Fitting an antibody to a bacterial DNA polymerase beta subunit

This site on a bacterial DNA polymerase beta subunit posed a problem of mixed chemistry. Greasy leucine and isoleucine side chains lay among charged glutamates, beside a strand offering backbone hydrogen bonds. A binder had to cover the nonpolar surface without stranding polar groups away from water.

The target, possibly a single domain: MGTYKEVAIEMTTLSTNTISTASPLDIQRIVEICRHYGVAMVGLFGSQARGTANAQSDIDLLVRFAAPTSLLKAIALEQELETALGRHVDLLTEAALNPYLRANIISDLRVLYEAI

The starting antibody Fv: VH: EVQLQESGPSLVKPSQTLSLTCSVTGDSITSNFWSWIRKFPGNKLEYMGYISDDGSTYYHPSLKSRISITRDTSKNQYYLQLNSVTTEDTATYYCARISLSYWGQGTSVTVSS VL: DIVLTQSPATLSVTPGDSVSLSCRASQSVSKLLHWYQQKSHESPRLLIKYVKRLHSGIPSRFSGSGSGTDFTLSINSVETEDFGMYFCQQSLQNPITFGGGTKLEIK

The two are predicted to dock like this:
């Protein structure tokens, strides 16, 4: 088993054919931006992860940074993602294993990128 | 839905320590950033500082010698401690998750003899 | 520190008027400029983030514009529930700072 996990883009076709009138969710762009910010893991959750999103739906992202990160950097990342995607982004951060967060959202979480 | 609620004394004497609690429901304080903000008489807002998902803190430079922000993850609460208060610390104090639009209702604190 | 200067300090209008509130930064804040409303006896609420991105649930009569150092919050056809304080806030650098506010009041 590899130490690197990347969720495939199998949902890209479904996203292209759903109710959304905006561009399909650009997972490669999300991962590219997150990696520039030193993100060790980024995942989708909420309506985007469940496939119930529409053109007005927020993009809910959970990130874990590789190193301690300032609030300003987290805000700048959220702003850059919103600009690149043309959609509202709700960015949540997670330091390490969070039993409360994992218990509440783990079944929805679609990991898009995770570093070794 | 995330909800925040401030609690603590409404009156504190000069030179004492102001201690406030923010109780959070609907999210874990071990994710995201959790802030304290205050509004002075005359409607001036001051960002005081935060505690992050990993427990690290940031403090406004003008408060750095007097402020402490801590948390208790088992109670899902975080705290403000402001030492050596003066009448200039009279304000409404808010807890907030600033990158999202979640603020507590605010708690009014008067510093007076 | 980045100073945010809001003008005017007070704006007296009749419901139905269209208004613009100014926020000027002492140095560029890029797009990291946000607007909050605070009505009497309420907590601040986010109106607009990143200059022009309307927050969920905020009426479309609110809009934001500007870049760098000069920013504007516009309200097209003010309604009675819009009276209160308006603050801009920058998140480019620490310390995070707010403007001094504009009070929107009924004429």
């Amino acid at each position: 088993m590899g130490t690197y996990k990347e969720v495939a883009i199998e949902m890209t076709t479904l996203s292209t054919n759903t109710i959304s009138t905006a561009s399909p969710l650009d997972i490669q762009r999300i991962v590219e931006i997150c990696r520039h910010y030193g993100v060790a893991m980024v995942g989708l959750f909420g309506s985007q992860a469940r496939g119930t999103a529409n053109a007005q739906s927020d993009i809910d992202l959970l990130v874990r940074f590789a190193a301690p990160t300032s609030l300003l950097k987290a805000i700048a990342l959220e702003q850059e993602l919103e600009t690149a995607l043309g959609r509202h982004v709700d960015l949540l951060t997670e330091a390490a294993l969070n039993p409360y967060l994992r218990a509440n959202i783990i079944s929805d979480l679609r990991v898009l990128y995770e570093a070794i | 839905e995330v909800q925040l609620q401030e609690s603590g004394p409404s009156l504190v004497k000069p030179s004492q320590t102001l201690s406030l609690t923010c109780s959070v429901t609907g999210d874990s304080i071990t994710s995201n950033f959790w802030s304290w903000i205050r509004k002075f008489p005359g409607n001036k807002l001051e960002y005081m500082g935060y505690i992050s998902d990993d427990g690290s803190t940031y403090y406004h430079p003008s408060l750095k010698s007097r402020i402490s922000i801590t948390r208790d993850t088992s109670k899902n609460q975080y705290y403000l401690q402001l030492n050596s208060v003066t009448t200039e610390d009279t304000a409404t104090y808010y807890c907030a998750r600033i990158s999202l639009s979640y603020w507590g209702q605010g708690t009014s604190v008067t510093v007076s003899s | 520190d980045i100073v945010l200067t809001q003008s005017p300090a007070t704006l007296s209008v009749t419901p139905g008027d269209s208004v613009s509130l100014s926020c000027r930064a002492s140095q560029s804040v890029s797009k990291l400029l946000h607007w909050y409303q605070q009505k009497s006896h309420e907590s601040p609420r986010l109106l607009i983030k990143y200059v022009k991105r309307l927050h969920s649930g905020i009426p479309s009569r609110f809009s934001g514009s500007g870049s760098g150092t000069d920013f504007t919050l516009s309200i097209n056809s003010v309604e009675t529930e819009d009276f209160g304080m308006y603050f801009c806030q920058q998140s480019l650098q620490n310390p995070i700072t707010f403007g001094g506010g504009t009070k929107l009041e009924i004429k």

Every structure and every effect on binding was computed, and none was measured. H: and L: mark the antibody's heavy and light chains, unprefixed residues belong to the target, and numbering runs sequentially along each chain. Each step made substitutions in the incumbent, the best design up to then, and was compared with it.

Step 1. H:Y50F altered a CDR-H2 tyrosine that lay against Leu71 and hydrogen-bonded to its backbone. The predicted loss was large, and no reliable pose emerged. Phenylalanine kept the ring and lacked only the hydroxyl, so that hydrogen bond was probably an important anchor.

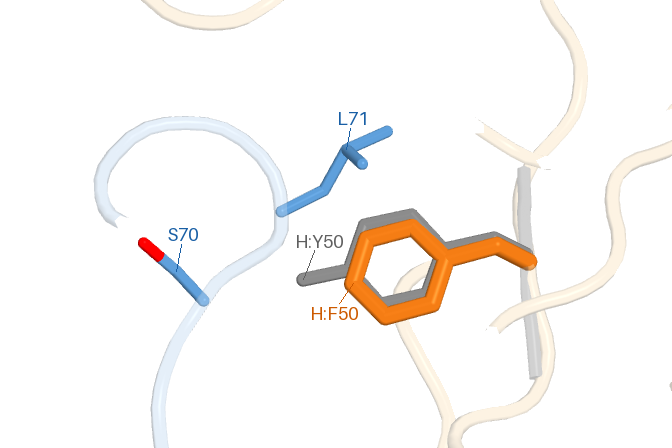
H:Y50F overlaid on the parent pose near Ser70 and Leu71, with the old side chain gray, the new one orange and target residues blue. These views use one predicted model apiece and draw its polar contacts as dashes; the text follows the consensus of the predictions, so the two can differ.

Step 2. H:F33G removed a CDR-H1 ring that rested on Thr69, Ser70, Leu71 and Ala74. This was predicted to diminish binding sharply, and the model could not place the antibody with confidence. Glycine presumably left that surface uncovered and may also have loosened the loop.

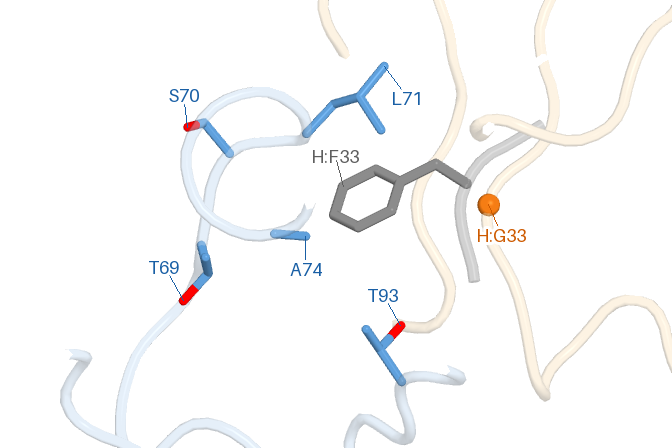
H:F33G overlaid on the parent pose, with Thr69, Ser70, Leu71, Ala74 and Thr93.

Step 3. H:F33L replaced the same ring, while L:L92D changed a CDR-L3 leucine that grazed Leu72. The pair underperformed badly in silico and gave no dependable complex. Leucine may have been a poor match for a flat ring's footprint, but the new negative charge could also have contributed.

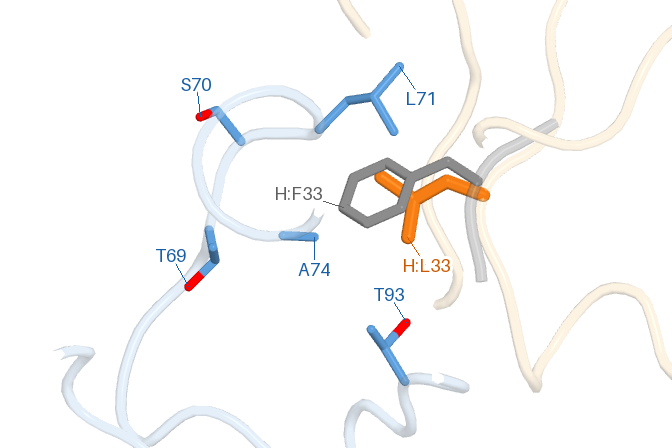
H:F33L overlaid on the parent pose, with Thr69, Ser70, Leu71, Ala74 and Thr93.

Step 4. H:S31R changed a CDR-H1 serine that only brushed Thr93 and Leu101. With it came H:D53F, at a CDR-H2 aspartate that lay along Thr93, Glu94 and Ala95 and hydrogen-bonded to all three. Together they were predicted to boost binding, and the variant became the incumbent. H:Arg31 leaned on Thr93 and Glu94, formed a salt bridge with Glu94 and bonded to the Asn104 backbone. H:Phe53 covered the aspartate's patch without its hydrogen bonds. Adding a positive charge and removing a negative one near Glu94 plausibly helped, though neither substitution was tested alone.

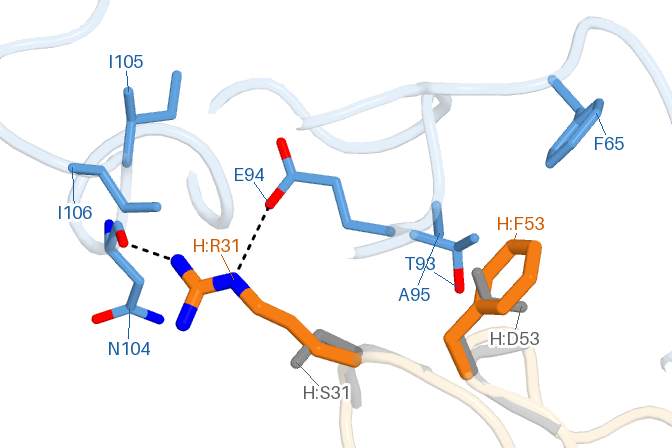
H:S31R and H:D53F among Phe65, Thr93, Glu94, Ala95 and Asn104.

Step 5. H:R31Q exchanged the arginine paired with Glu94. L:Y50M replaced a CDR-L2 tyrosine that spanned Ile75, Glu78, Gln79 and Glu82, hydrogen-bonding to Glu78 and the Ile75 backbone. The variant was far less likely to bind, by the model, and its placement was uncertain. Glutamine could not form the salt bridge, nor could methionine supply the tyrosine's ring and hydroxyl; either might have been responsible.

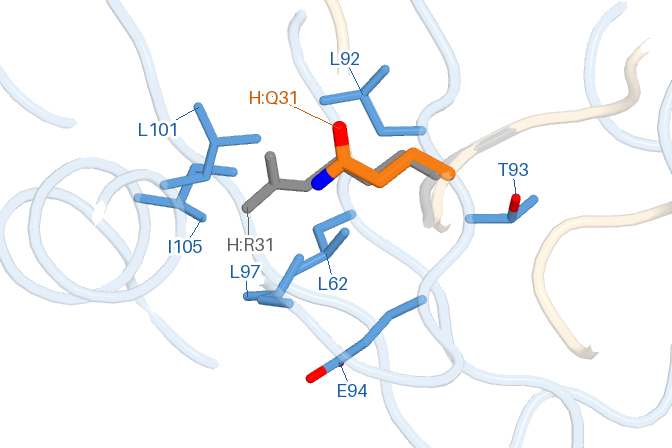
H:R31Q with nearby Leu92, Thr93, Glu94 and Leu101.

Step 6. H:F33A trimmed the ring over Thr69, Ser70, Leu71 and Ala74 to a methyl group. It was predicted to be strongly deleterious, with no trustworthy pose. Alanine lacks glycine's unusual flexibility, so the missing ring seemed the likelier explanation for both results.

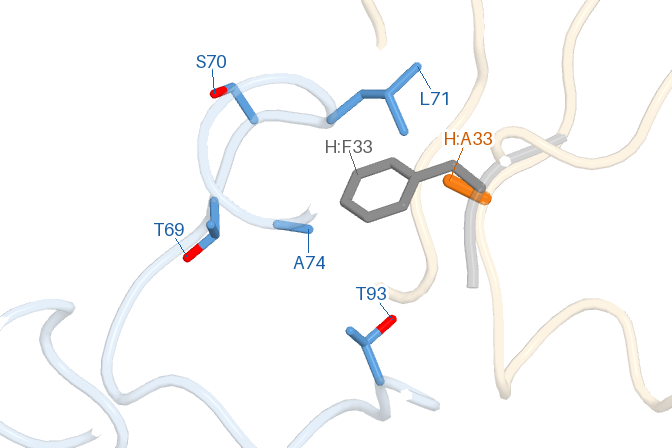
H:F33A overlaid on the parent pose, with Thr69, Ser70, Leu71, Ala74 and Thr93.

Step 7. L:R53Q altered a CDR-L2 arginine that formed a salt bridge with Glu82 and both touched and hydrogen-bonded to His88. A predicted loss followed. Glutamine still met His88 and made a hydrogen bond to Glu82, which suggested that the charge offered something a neutral bond could not.

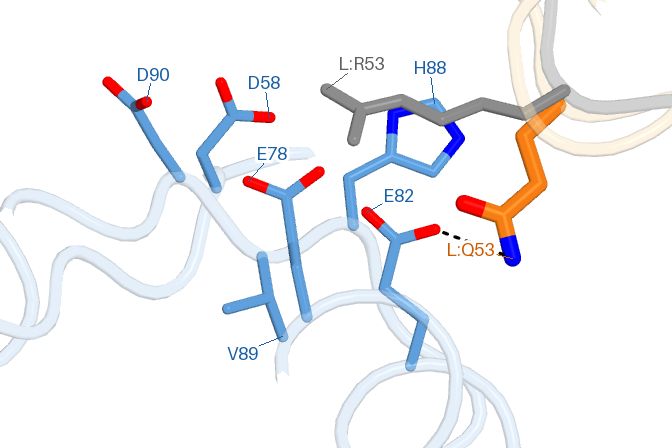
L:R53Q near Glu78, Glu82, His88 and Asp90.

Step 8. H:R31Q, at the arginine bridging to Glu94, was combined with L:S91E, at a CDR-L3 serine against Ile75. Predicted binding fell steeply, and no convincing arrangement was found. A carboxylate would be costly to bury against isoleucine, but with the arginine also gone the cause remained open.

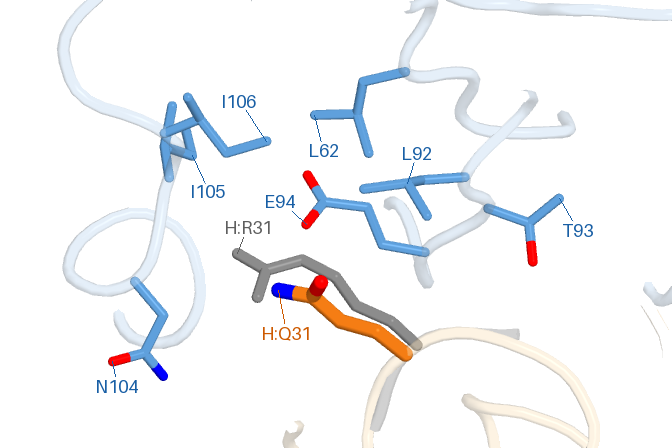
H:R31Q overlaid on the parent pose, with Leu92, Thr93, Glu94 and Asn104.

Step 9. L:N94L put leucine in place of a CDR-L3 asparagine touching Leu72. It was predicted to be neutral and was not kept. The leucine also met Leu72, but L:Ile96 lost its own contact there, so one nonpolar contact may simply have displaced another.

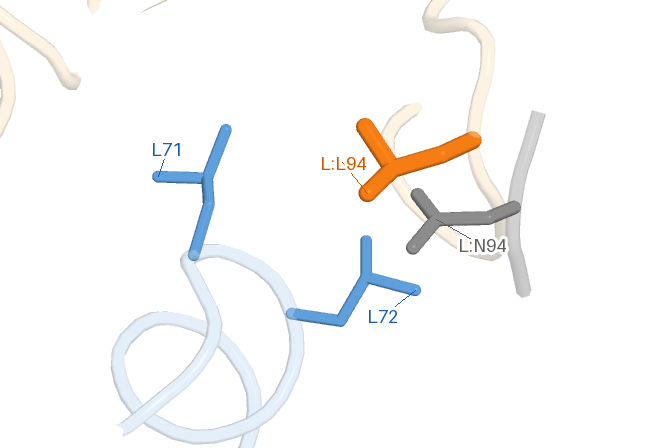
L:N94L beside Leu71 and Leu72.

Step 10. H:Y50H changed the tyrosine bonded to the Leu71 backbone, and L:R53N changed the arginine engaging Glu82 and His88. The result was a large predicted loss, without a credible pose. Both replacements were shorter and perhaps could not reach the old partners. Each position had already proved sensitive alone, so both may have contributed.

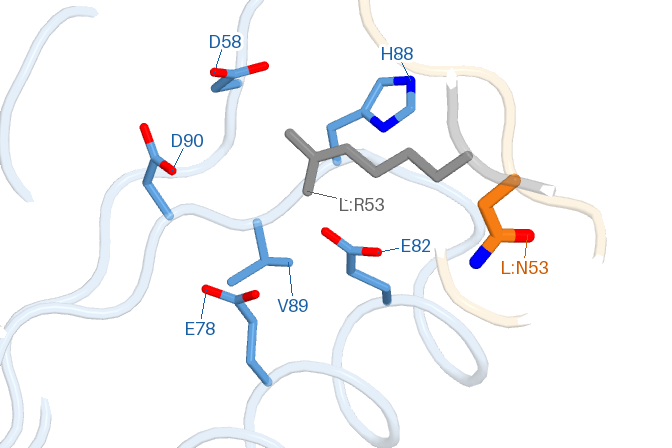
L:R53N near Glu78, Glu82, His88 and Asp90.

Step 11. H:S56H enlarged a CDR-H2 serine that had no consistent contact with the target. Predicted binding was essentially unchanged, and the incumbent stayed. Histidine reached Pro68, but H:Arg31 lost its salt bridge to Glu94 and H:Phe33 its contact with Thr69, possibly cancelling any benefit.

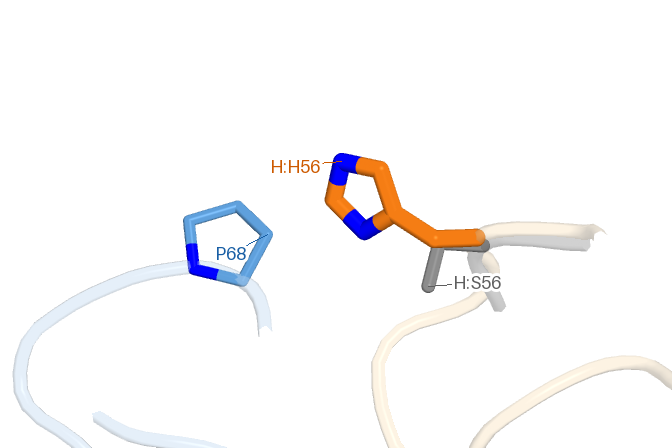
H:S56H beside Pro68.

Step 12. H:R31S returned the arginine at Glu94 to serine. H:N32D altered its neighbor, which sat on the target's Leu92 and made several hydrogen bonds with Thr93, all involving backbone atoms. This variant greatly underperformed in silico and had no well-defined pose. The starting design had accommodated serine, so suspicion fell on aspartate, which is charged and lacks asparagine's side-chain donor. Its effect was not isolated, however.

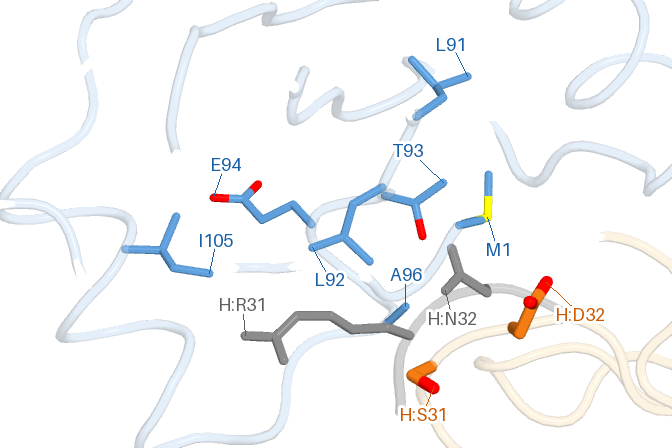
H:R31S and H:N32D near the target's Leu91, Leu92, Thr93 and Glu94.

Step 13. L:L92R placed arginine at the CDR-L3 leucine that skimmed Leu72. The substitution was predicted to be beneficial and was carried forward. The arginine, too, scarcely reached Leu72, while over on the heavy chain H:Arg31 gained a contact with Ile106. These contacts did not explain the gain.

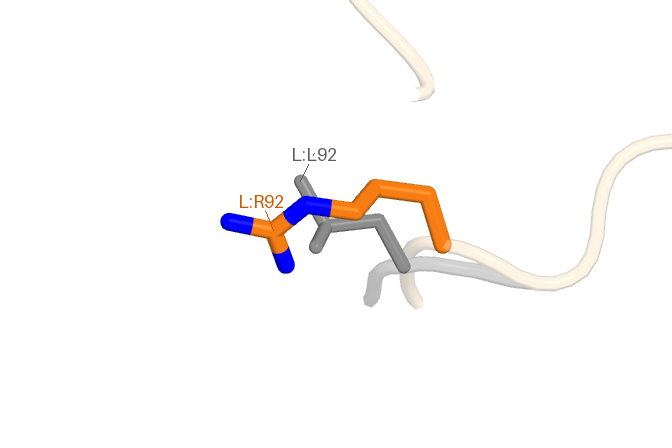
L:L92R, with no target residue close enough to be drawn.

Step 14. H:D54G removed a CDR-H2 side chain in marginal contact with Pro68, Thr69 and Ala95. This was predicted to diminish binding. Glycine only grazed Ala95; elsewhere, H:Arg31 lost Ile106 and its bond to the Asn104 backbone, and H:Asn32 lost a bond to Thr93. The aspartate may have helped hold the neighboring loops in position.

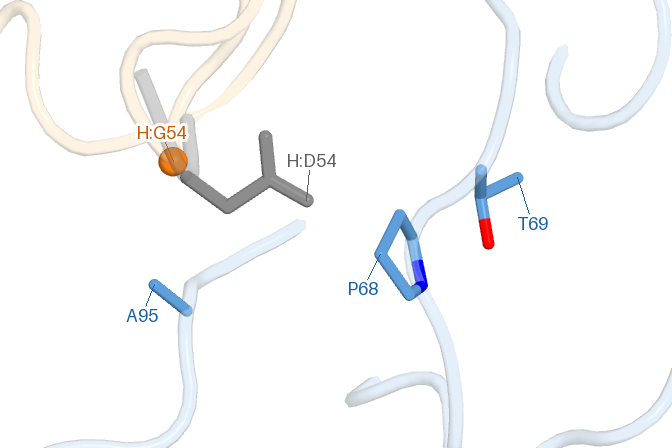
H:D54G near Pro68, Thr69 and Ala95.

Step 15. H:I98N changed a CDR-H3 isoleucine that had touched Leu71 at the start but no longer made steady contact. The variant outperformed the incumbent in silico and replaced it. Asparagine only lightly met Leu71 and Leu91. Meanwhile H:Arg31 settled onto Thr93 and Glu94 and H:Phe33 onto Thr93, although H:Arg31 left Ile106 and H:Asn32 gave up a bond to Thr93. The benefit was perhaps indirect, through the seating of CDR-H1.

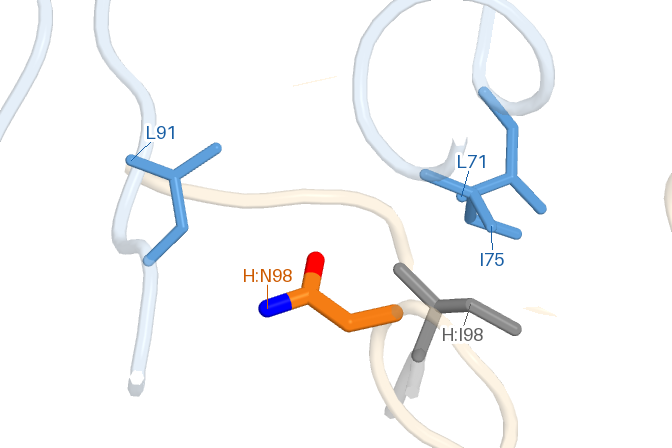
H:I98N near Leu71, Ile75 and Leu91.

Step 16. L:S91A took the hydroxyl from the serine lying against Ile75. The model predicted no real difference in binding, so serine was retained. Alanine kept the Ile75 contact, though H:Arg31 slipped off Thr93. The hydroxyl appeared dispensable, with either small side chain fitting the space.

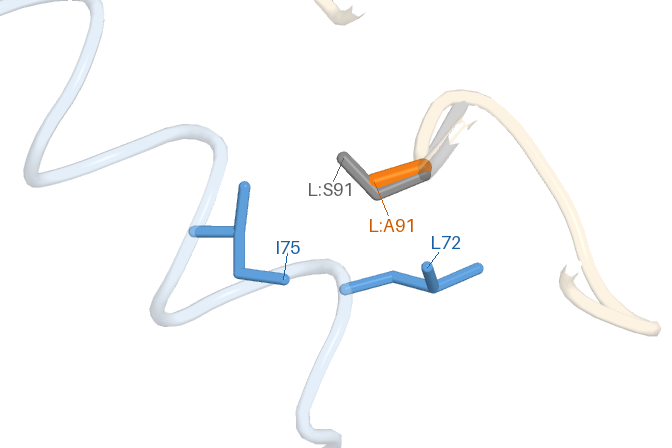
L:S91A beside Leu72 and Ile75.

Step 17. H:Y50R replaced the tyrosine bonded to the Leu71 backbone, and H:F53Y added a hydroxyl to the ring covering Phe65, Thr93, Glu94 and Ala95. The pair was predicted to be highly deleterious. H:Arg50 touched Leu71 without the hydrogen bond, and H:Tyr53 kept only Ala95. H:Arg31 also lost its Thr93 contact, its salt bridge and its bond to Asn104. The missing Leu71 bond echoed step 1, but the added hydroxyl might also have displaced the ring at H:53.

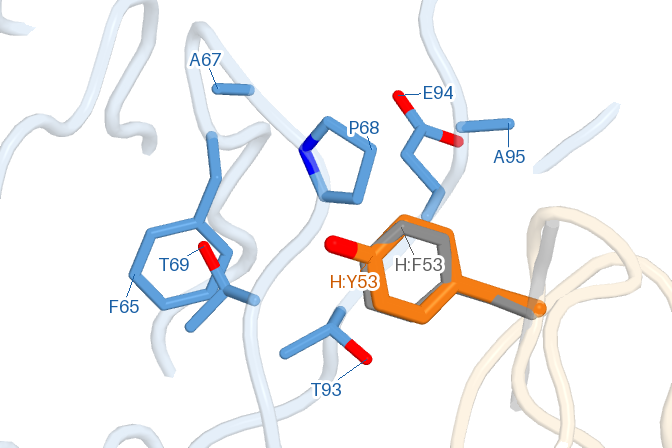
H:F53Y among Phe65, Thr93, Glu94 and Ala95.

Step 18. H:F33R put a long, charged side chain in place of the ring on Thr69, Ser70, Leu71, Ala74 and Thr93. By the model, binding became much less likely, and the complex could not be placed reliably. Bulk alone apparently did not suffice on this uncharged patch, which seemed to need a broad nonpolar face.

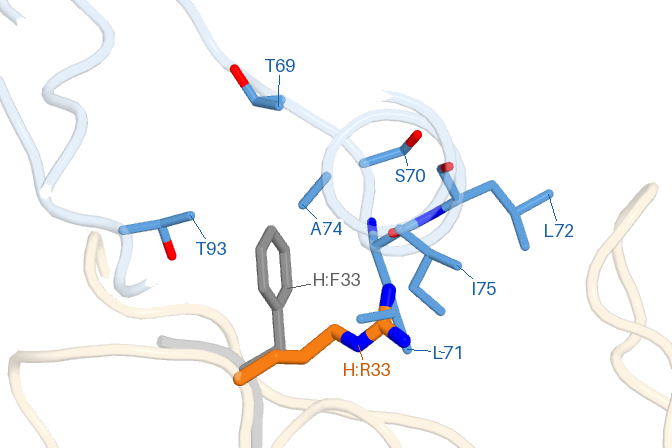
H:F33R overlaid on the parent pose, with Thr69, Ser70, Leu71, Ala74 and Thr93.

The best design overall came from step 15 and carried H:S31R, H:D53F, H:I98N and L:L92R. Its interface was modelled with confidence, and its predicted gain over the start was large.

The final sequence: VH: EVQLQESGPSLVKPSQTLSLTCSVTGDSITRNFWSWIRKFPGNKLEYMGYISFDGSTYYHPSLKSRISITRDTSKNQYYLQLNSVTTEDTATYYCARNSLSYWGQGTSVTVSS VL: DIVLTQSPATLSVTPGDSVSLSCRASQSVSKLLHWYQQKSHESPRLLIKYVKRLHSGIPSRFSGSGSGTDFTLSINSVETEDFGMYFCQQSRQNPITFGGGTKLEIK

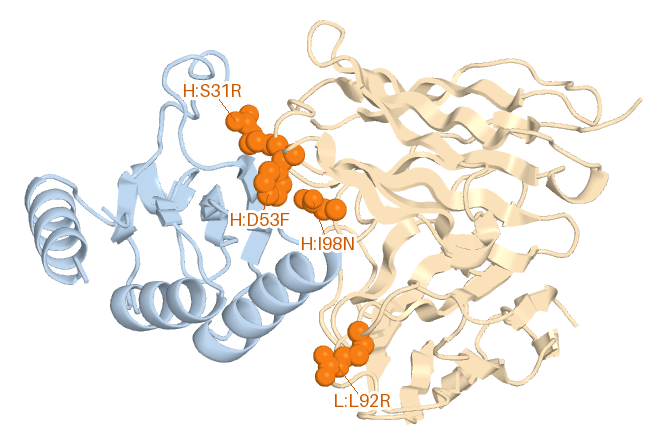
The whole final complex, with the target pale blue, the binder pale orange and the side chains that differ from the start as orange spheres.

Taken together, the predictions favored two aromatic anchors around Leu71: phenylalanine at H:33 to cover the surface, and tyrosine at H:50 to bond to the backbone. Along Thr93 to Ala95 they favored H:Arg31, paired with Glu94, together with the nonpolar ring of H:Phe53, while H:Asn32 hydrogen-bonded to Thr93. Across the helix they favored a positive charge at L:53 facing Glu82. L:Lys49 paired with Glu78 and L:Tyr50 lay across Ile75 to Glu82, though neither was tested alone. Serine or alanine served at L:91, and H:Asp54, H:Asn98 and L:Arg92 were preferred despite little direct contact.

The predictions argued against shrinking or charging H:33, removing the H:50 hydroxyl, neutralizing L:53 and putting glycine at H:54. New acidic residues at H:32, L:91 and L:92 also looked unpromising, although each came with another substitution. Larger or greasier side chains at H:56 and L:94 brought no predicted benefit, and in both cases an established contact was lost elsewhere.